# A minibinder strand against an actinomycete aldo/keto reductase

The starting design was a 66-residue minibinder whose first strand paired with a strand of its target, an aldo/keto reductase from Actinomycetes (possibly one domain of it). All structures here were modelled, and every effect on binding should be read as a prediction rather than a measurement.

Target sequence: MTVGLELPHVPVPLAPLVLGTMTFGDTADRSTAAAMVDAALDAGITGVDTANGYAGGESERILAELLPGRRERVVLATKAGIPHPDQGEHAPLSGKGLRAALDGSLKRLGTDHVDLFYLHASAVPPVSSQGTATSPS

Starting binder: LPNRPRLRLDLIPDKNGRITVFLERIRPDSDLRGLDIEVEFDPSGKIRIRIRPNKDGDRPRVRVRR

Folding the sequences together gives this model.
């Protein structure tokens, strides 16, 4: 798997608007998350934005249940860089750490690719690289 | 990508059955014409989103209806 590589697939015009999924598995249970994804796709939103830290990975797991049969209609983005168990002993922002994080995300998402992979904004400290820090709320 | 995402729509339900809707800027260089976003949410949990251009404004508008 390649990090940061743009993987063109079905030439679907990217909408400027994406659905955020931070609440999936937190305040949005699976049925509410399903309703949100359905409503977004019906409205013509083609982007879905998640992260390996959202609800401890539960956001990605819920999406794995909701995207089968429509994965090609979706521009799927996830994020990493905040400390996460997937990276093991590797630093979260190291190449090996990010690769391990991506591999974990792909497994939870039930897909062999994401379309976009971001560094999570809070993972980039203003002064130095961050080691294994406790996760914020 | 020439049409990269610029805005993220966040729907935040609470335990009282309300949904708070946020529109978050992903890219600071966004030059989007205004969007009208309507989110309908009924007591059964059904959600509908409608998106239309808003030619009268230079920023998105978000409405929530029951």

Binder L7 and L9 made backbone hydrogen bonds to target P16, V18 and G20, while binder R8 formed a salt bridge with target D49. Binder I47, I49 and I51 covered a nonpolar patch around the target helix bearing M36 and A39.

Each step altered the template, meaning the best design so far. Below, residues belong to the binder unless marked as the target's.

## The N-terminal loop and paired strand

Step 1 combined N3→S, D10→H, D31→S and V64→I. N3 had rested on target L14 and D10 had grazed target G20; the others had no lasting contact. Computed binding went down. S3 only brushed target P16, and R8 lost its hydrogen bond to target Y54, either of which may have contributed.

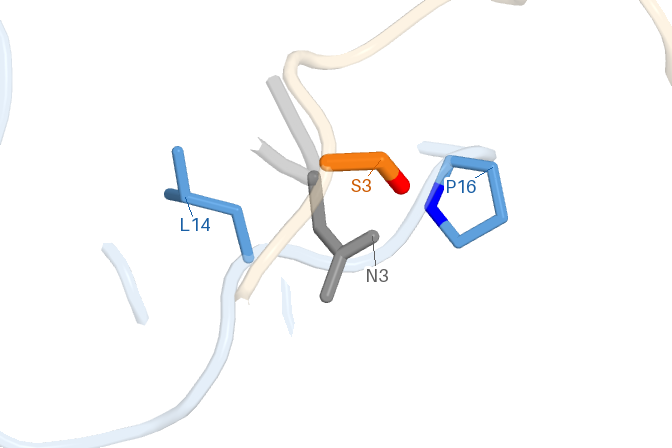
N3→S near target L14 and P16, with the old side chain gray, the new one orange and target residues blue. These views use one predicted model apiece and draw its polar contacts as dashes; some don't hold up in repeat predictions, and the text doesn't count them.

Step 2 made R4→L and F41→R. R4 had formed a salt bridge with target E6, whereas F41 had no steady partner. The variant was superior by the score and became the template. In a shifted pose, L4 grazed target P16 and L116, R41 hydrogen-bonded to target T32, and L11 reached target L19. These gains may have outweighed the lost salt bridge.

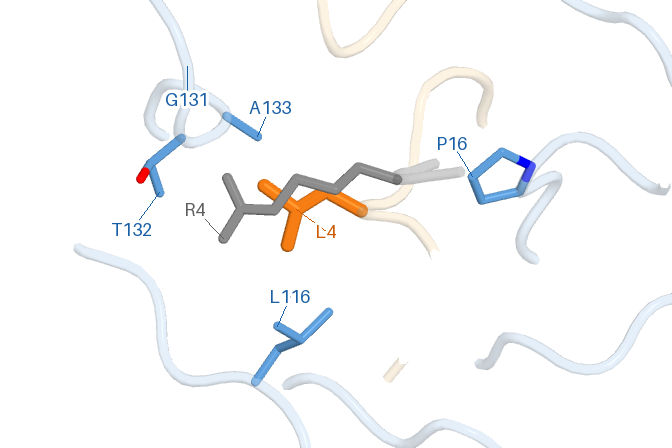
R4→L near target P16 and L116, with the old binder laid onto the new pose.

Step 3 introduced L7→V and P53→R. L7 had bonded through its backbone to target P16 and V18; P53 had no regular contact. The modelled interaction got stronger, and both substitutions were kept. The binder shifted: V7 retained the backbone bonds and joined I51 against target L17, while R53 lay against target L14. Fuller nonpolar packing was a plausible cause.

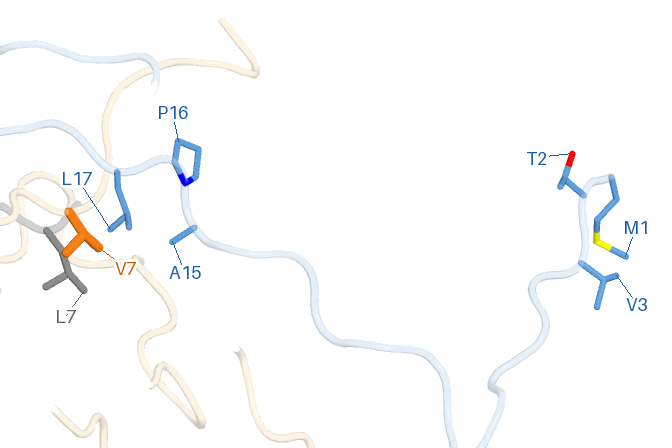
L7→V beside target A15, P16 and L17.

Step 4 tried V7→L, L11→I, R41→N and I51→V. V7 had touched target L17, and I51 target L17 and I45; L11 had contacted target L19, T23 and M36, and R41 target T32. The set was predicted to impair binding. The pose moved, the hydrogen bonds to target T23 and T32 disappeared, and V51 reached only target I45. The cost may have been spread over several losses.

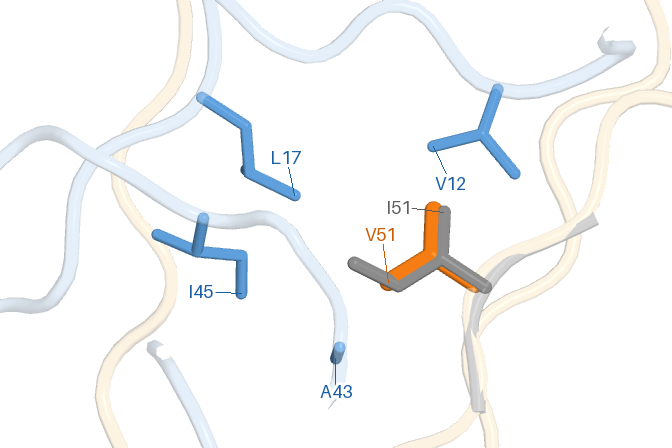
I51→V near target L17 and I45, with the old binder laid onto the new pose.

Step 5 paired L4→M with L9→Y. L4 had leaned on target L116, and L9 had made backbone bonds to target V18 and G20. Computed binding fell sharply, and no reliable pose emerged. A bulky tyrosine might have disrupted the strand pairing, although it was not tested alone.

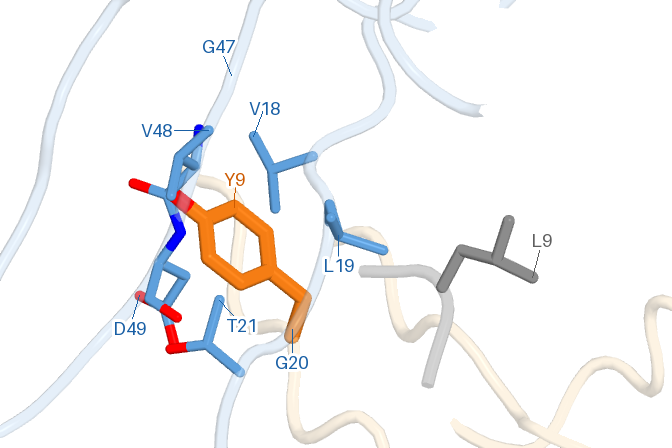
L9→Y near target V18, L19 and G20, with the variant laid onto the template's pose.

## The loops around target P16 and V18

Step 6 made P5→S and I26→L. P5 had sat against target V18 and L116, while I26 had skimmed target V18 and Y118. The result was about level by the score, so the template stayed. S5 only grazed target Y118, but L4 and L26 met target V18 in a shifted pose, perhaps compensating for the proline.

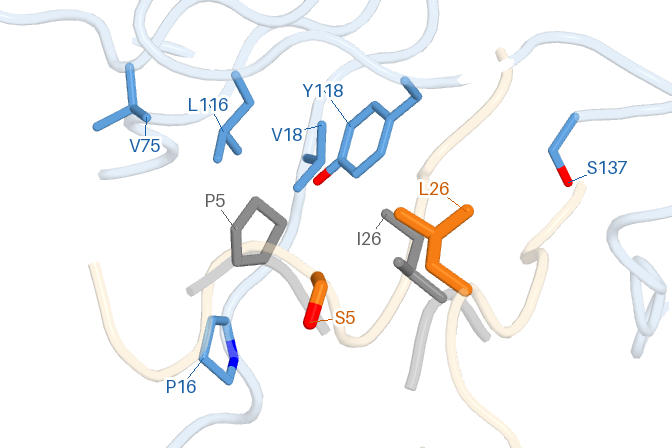
P5→S and I26→L around target V18, L116 and Y118.

Step 7 brought R6→F and D31→E. R6 had lain against target P16 and bonded to its backbone; D31 had brushed target A15. The modelled interaction got weaker. F6 spread across target L14, P16 and V18, but the binder moved, losing that backbone bond and the packing of P5. The ring seemed to gain contact at its neighbours' expense.

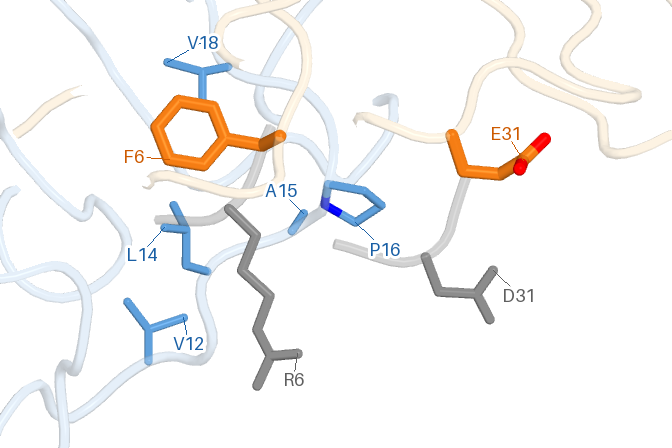
R6→F and D31→E near target L14, A15, P16 and V18.

Step 8 tested V7→L and S30→A. V7 had contacted target P16, L17 and V18, while S30 had no stable partner. Computed binding hardly changed, and neither substitution was kept. L7 reproduced the valine's contacts, suggesting that either side chain fitted, although I51 lost touch with target L17.

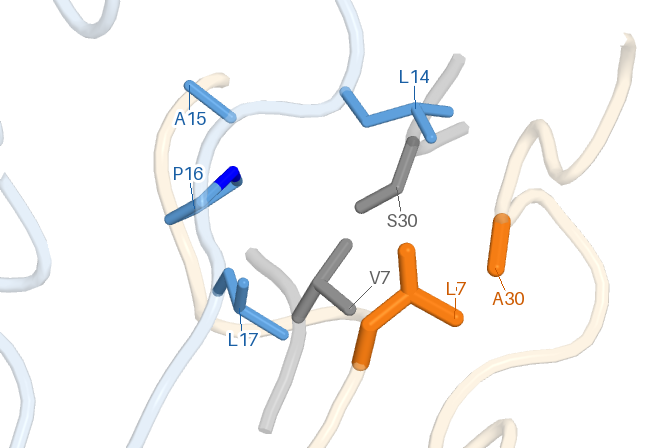
V7→L and S30→A with target L14, A15, P16 and L17.

## The helical patch and the salt bridge

Step 9 combined R6→F, R8→N, I47→M and I51→L. R6 had engaged target P16, R8 had bonded to target D49 and Y54, and the isoleucines had covered the helical patch. The variant was far inferior by the score and could not be placed reliably. Short, neutral asparagine could not keep the salt bridge, one possible cause among several.

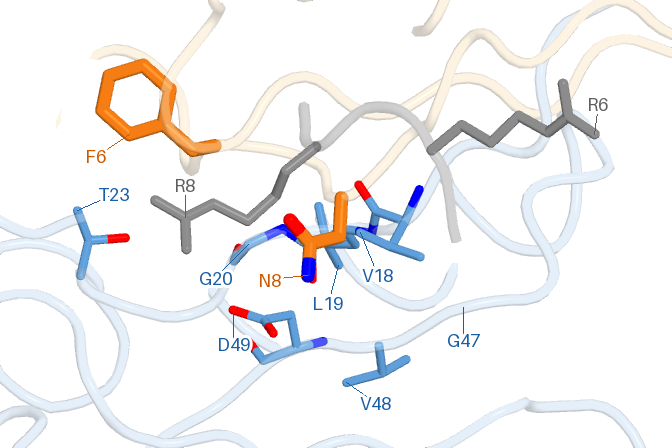
R8→N and R6→F near target V18, G20 and D49, with the variant laid onto the template's pose.

Step 10 made D10→T and I47→W. D10 had grazed target G20, and I47 had nestled among target A35, M36 and A39. The pair was predicted to impair binding severely. T10 still grazed target G20, but W47 missed target A39, the pose shifted, and R8 lost its bond to target Y54. Tryptophan was probably too large for this helix face.

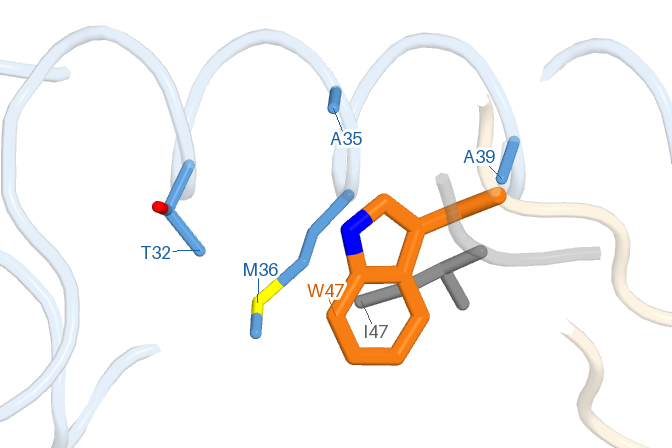
I47→W against target T32, A35, M36 and A39.

Step 11 tried I51→V and R53→P. I51 had spanned target L17 and I45, and R53 had rested on target L14. The modelled interaction stayed about as strong, leaving the template unchanged. V51 retained target L17 and P53 still met target L14, so nonpolar contact apparently sufficed without the arginine's charge.

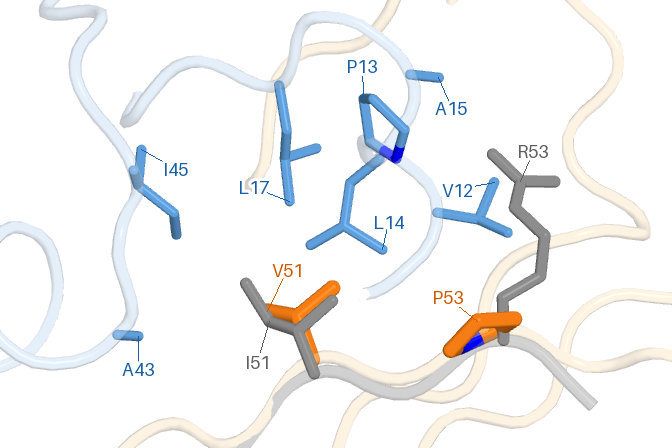
I51→V and R53→P near target L14, L17 and I45.

Step 12 introduced R8→Q and I37→F. R8 had stretched across target V18 and G20 to bond with target D49 and Y54; I37 had brushed target L17. Computed binding went down steeply, with no dependable pose. Losing the salt bridge was again a likely cause, though crowding by F37 could not be excluded.

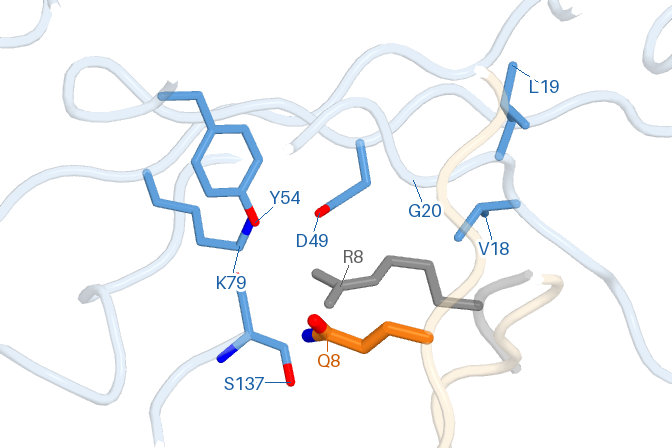
R8→Q near target D49, Y54 and K79, with the variant laid onto the template's pose.

## The rim and the ends of the paired strand

Step 13 joined V7→L with I26→L. V7 had run along target P16 to V18, and I26 had skimmed target V18 and Y118. No clear change in binding was predicted, and the template was retained. L7 preserved the strand contacts and L26 lightly touched target V18 and P136, as suited two conservative substitutions.

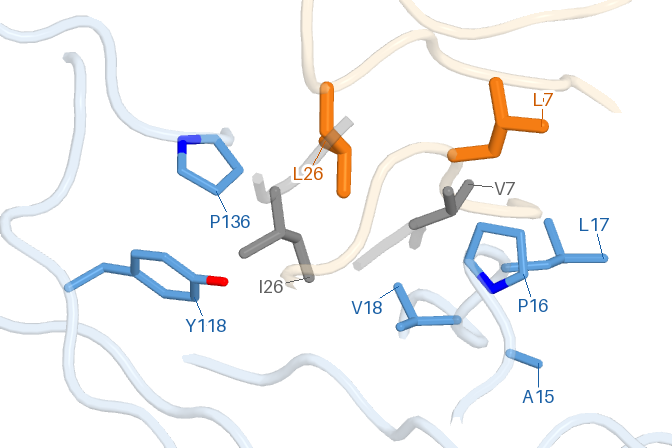
V7→L and I26→L with target L17, V18, Y118 and P136.

Step 14 combined F22→E, I26→L, D31→E and R66→N. I26 had grazed target V18 and Y118, and D31 target A15; the others lacked steady contacts. Computed binding went up, and all four entered the template. L26 brushed target V18 and P136, E31 stayed near target A15, and E22 and N66 found no partner. The contacts did not explain the gain.

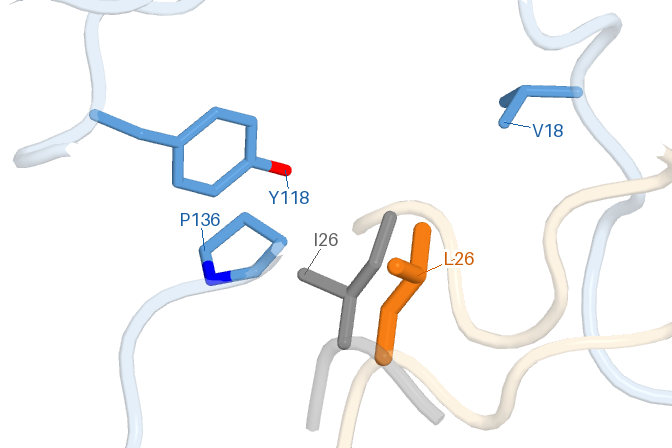
I26→L near target V18, Y118 and P136.

Step 15 made P5→D, D10→K, P13→Q and E24→I. P5 had covered target V18 and L116, and P13 had fitted among target T23, T27, A28 and M36. D10 had grazed target G20 and T21, while E24 had bonded to the backbone of target S137. The modelled interaction got much weaker, and no trustworthy pose remained. Putting polar residues in place of two well-packed, rigid prolines may have loosened both ends of the strand.

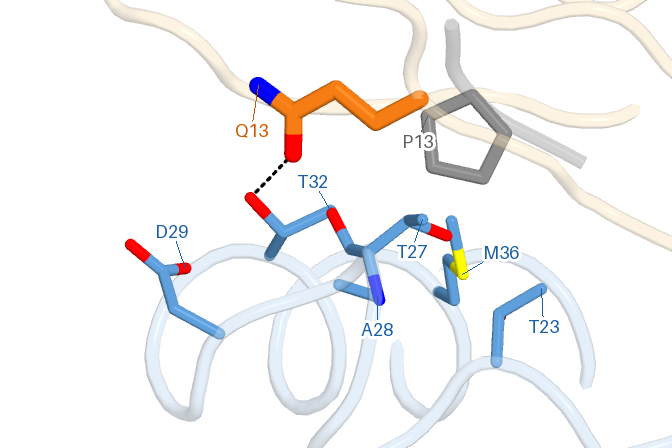
Binder P13→Q among target T23, T27, A28 and M36.

Step 16 paired R6→Y with I51→V. R6 had contacted target A15 and P16, and I51 target L17 and I45. The variant was comparable by the score and was not adopted. Y6 settled on target L14 and V51 kept target L17. As the pose shifted, P5 lost its packing while L26 met target V18, possibly an even exchange.

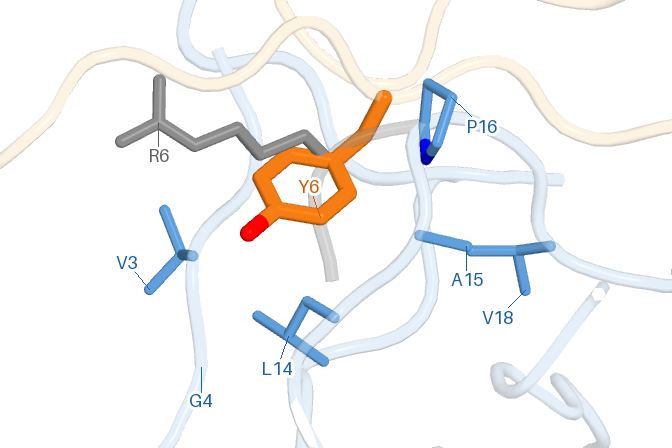
R6→Y near target L14, A15, P16 and V18.

## The whole interface

The best design came from step 14 and was far superior to the start by the score. It carried R4→L, L7→V, F22→E, I26→L, D31→E, F41→R, P53→R and R66→N, and its interface was predicted with confidence.

Final binder: LPNLPRVRLDLIPDKNGRITVELERLRPDSELRGLDIEVERDPSGKIRIRIRRNKDGDRPRVRVRN

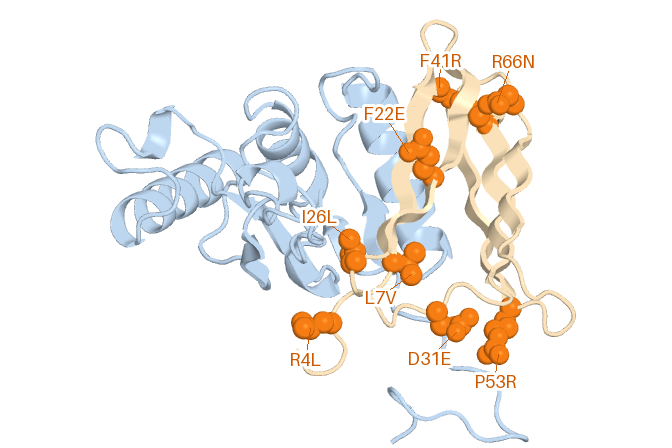
The final complex, with the target pale blue, the binder pale orange and side chains that differ from the start as orange spheres.

The predictions favored a binder whose positions 6, 7 and 9 paired with the backbone of target P16, V18 and G20, with arginine at 8 reaching target D49 and Y54. Prolines at 5 and 13 packed at either end, and L11 lay against target M36. Isoleucines at 47, 49 and 51 suited the helical patch, with R41 bonding to target T32 nearby. Valine or leucine served at 7, and position 53 tolerated proline as well as arginine.

The least favored variants replaced R8, put large aromatics at 9 or 47, or made both strand-flanking prolines polar. Because substitutions always came in groups, these were patterns to avoid, with no single residue's effect established.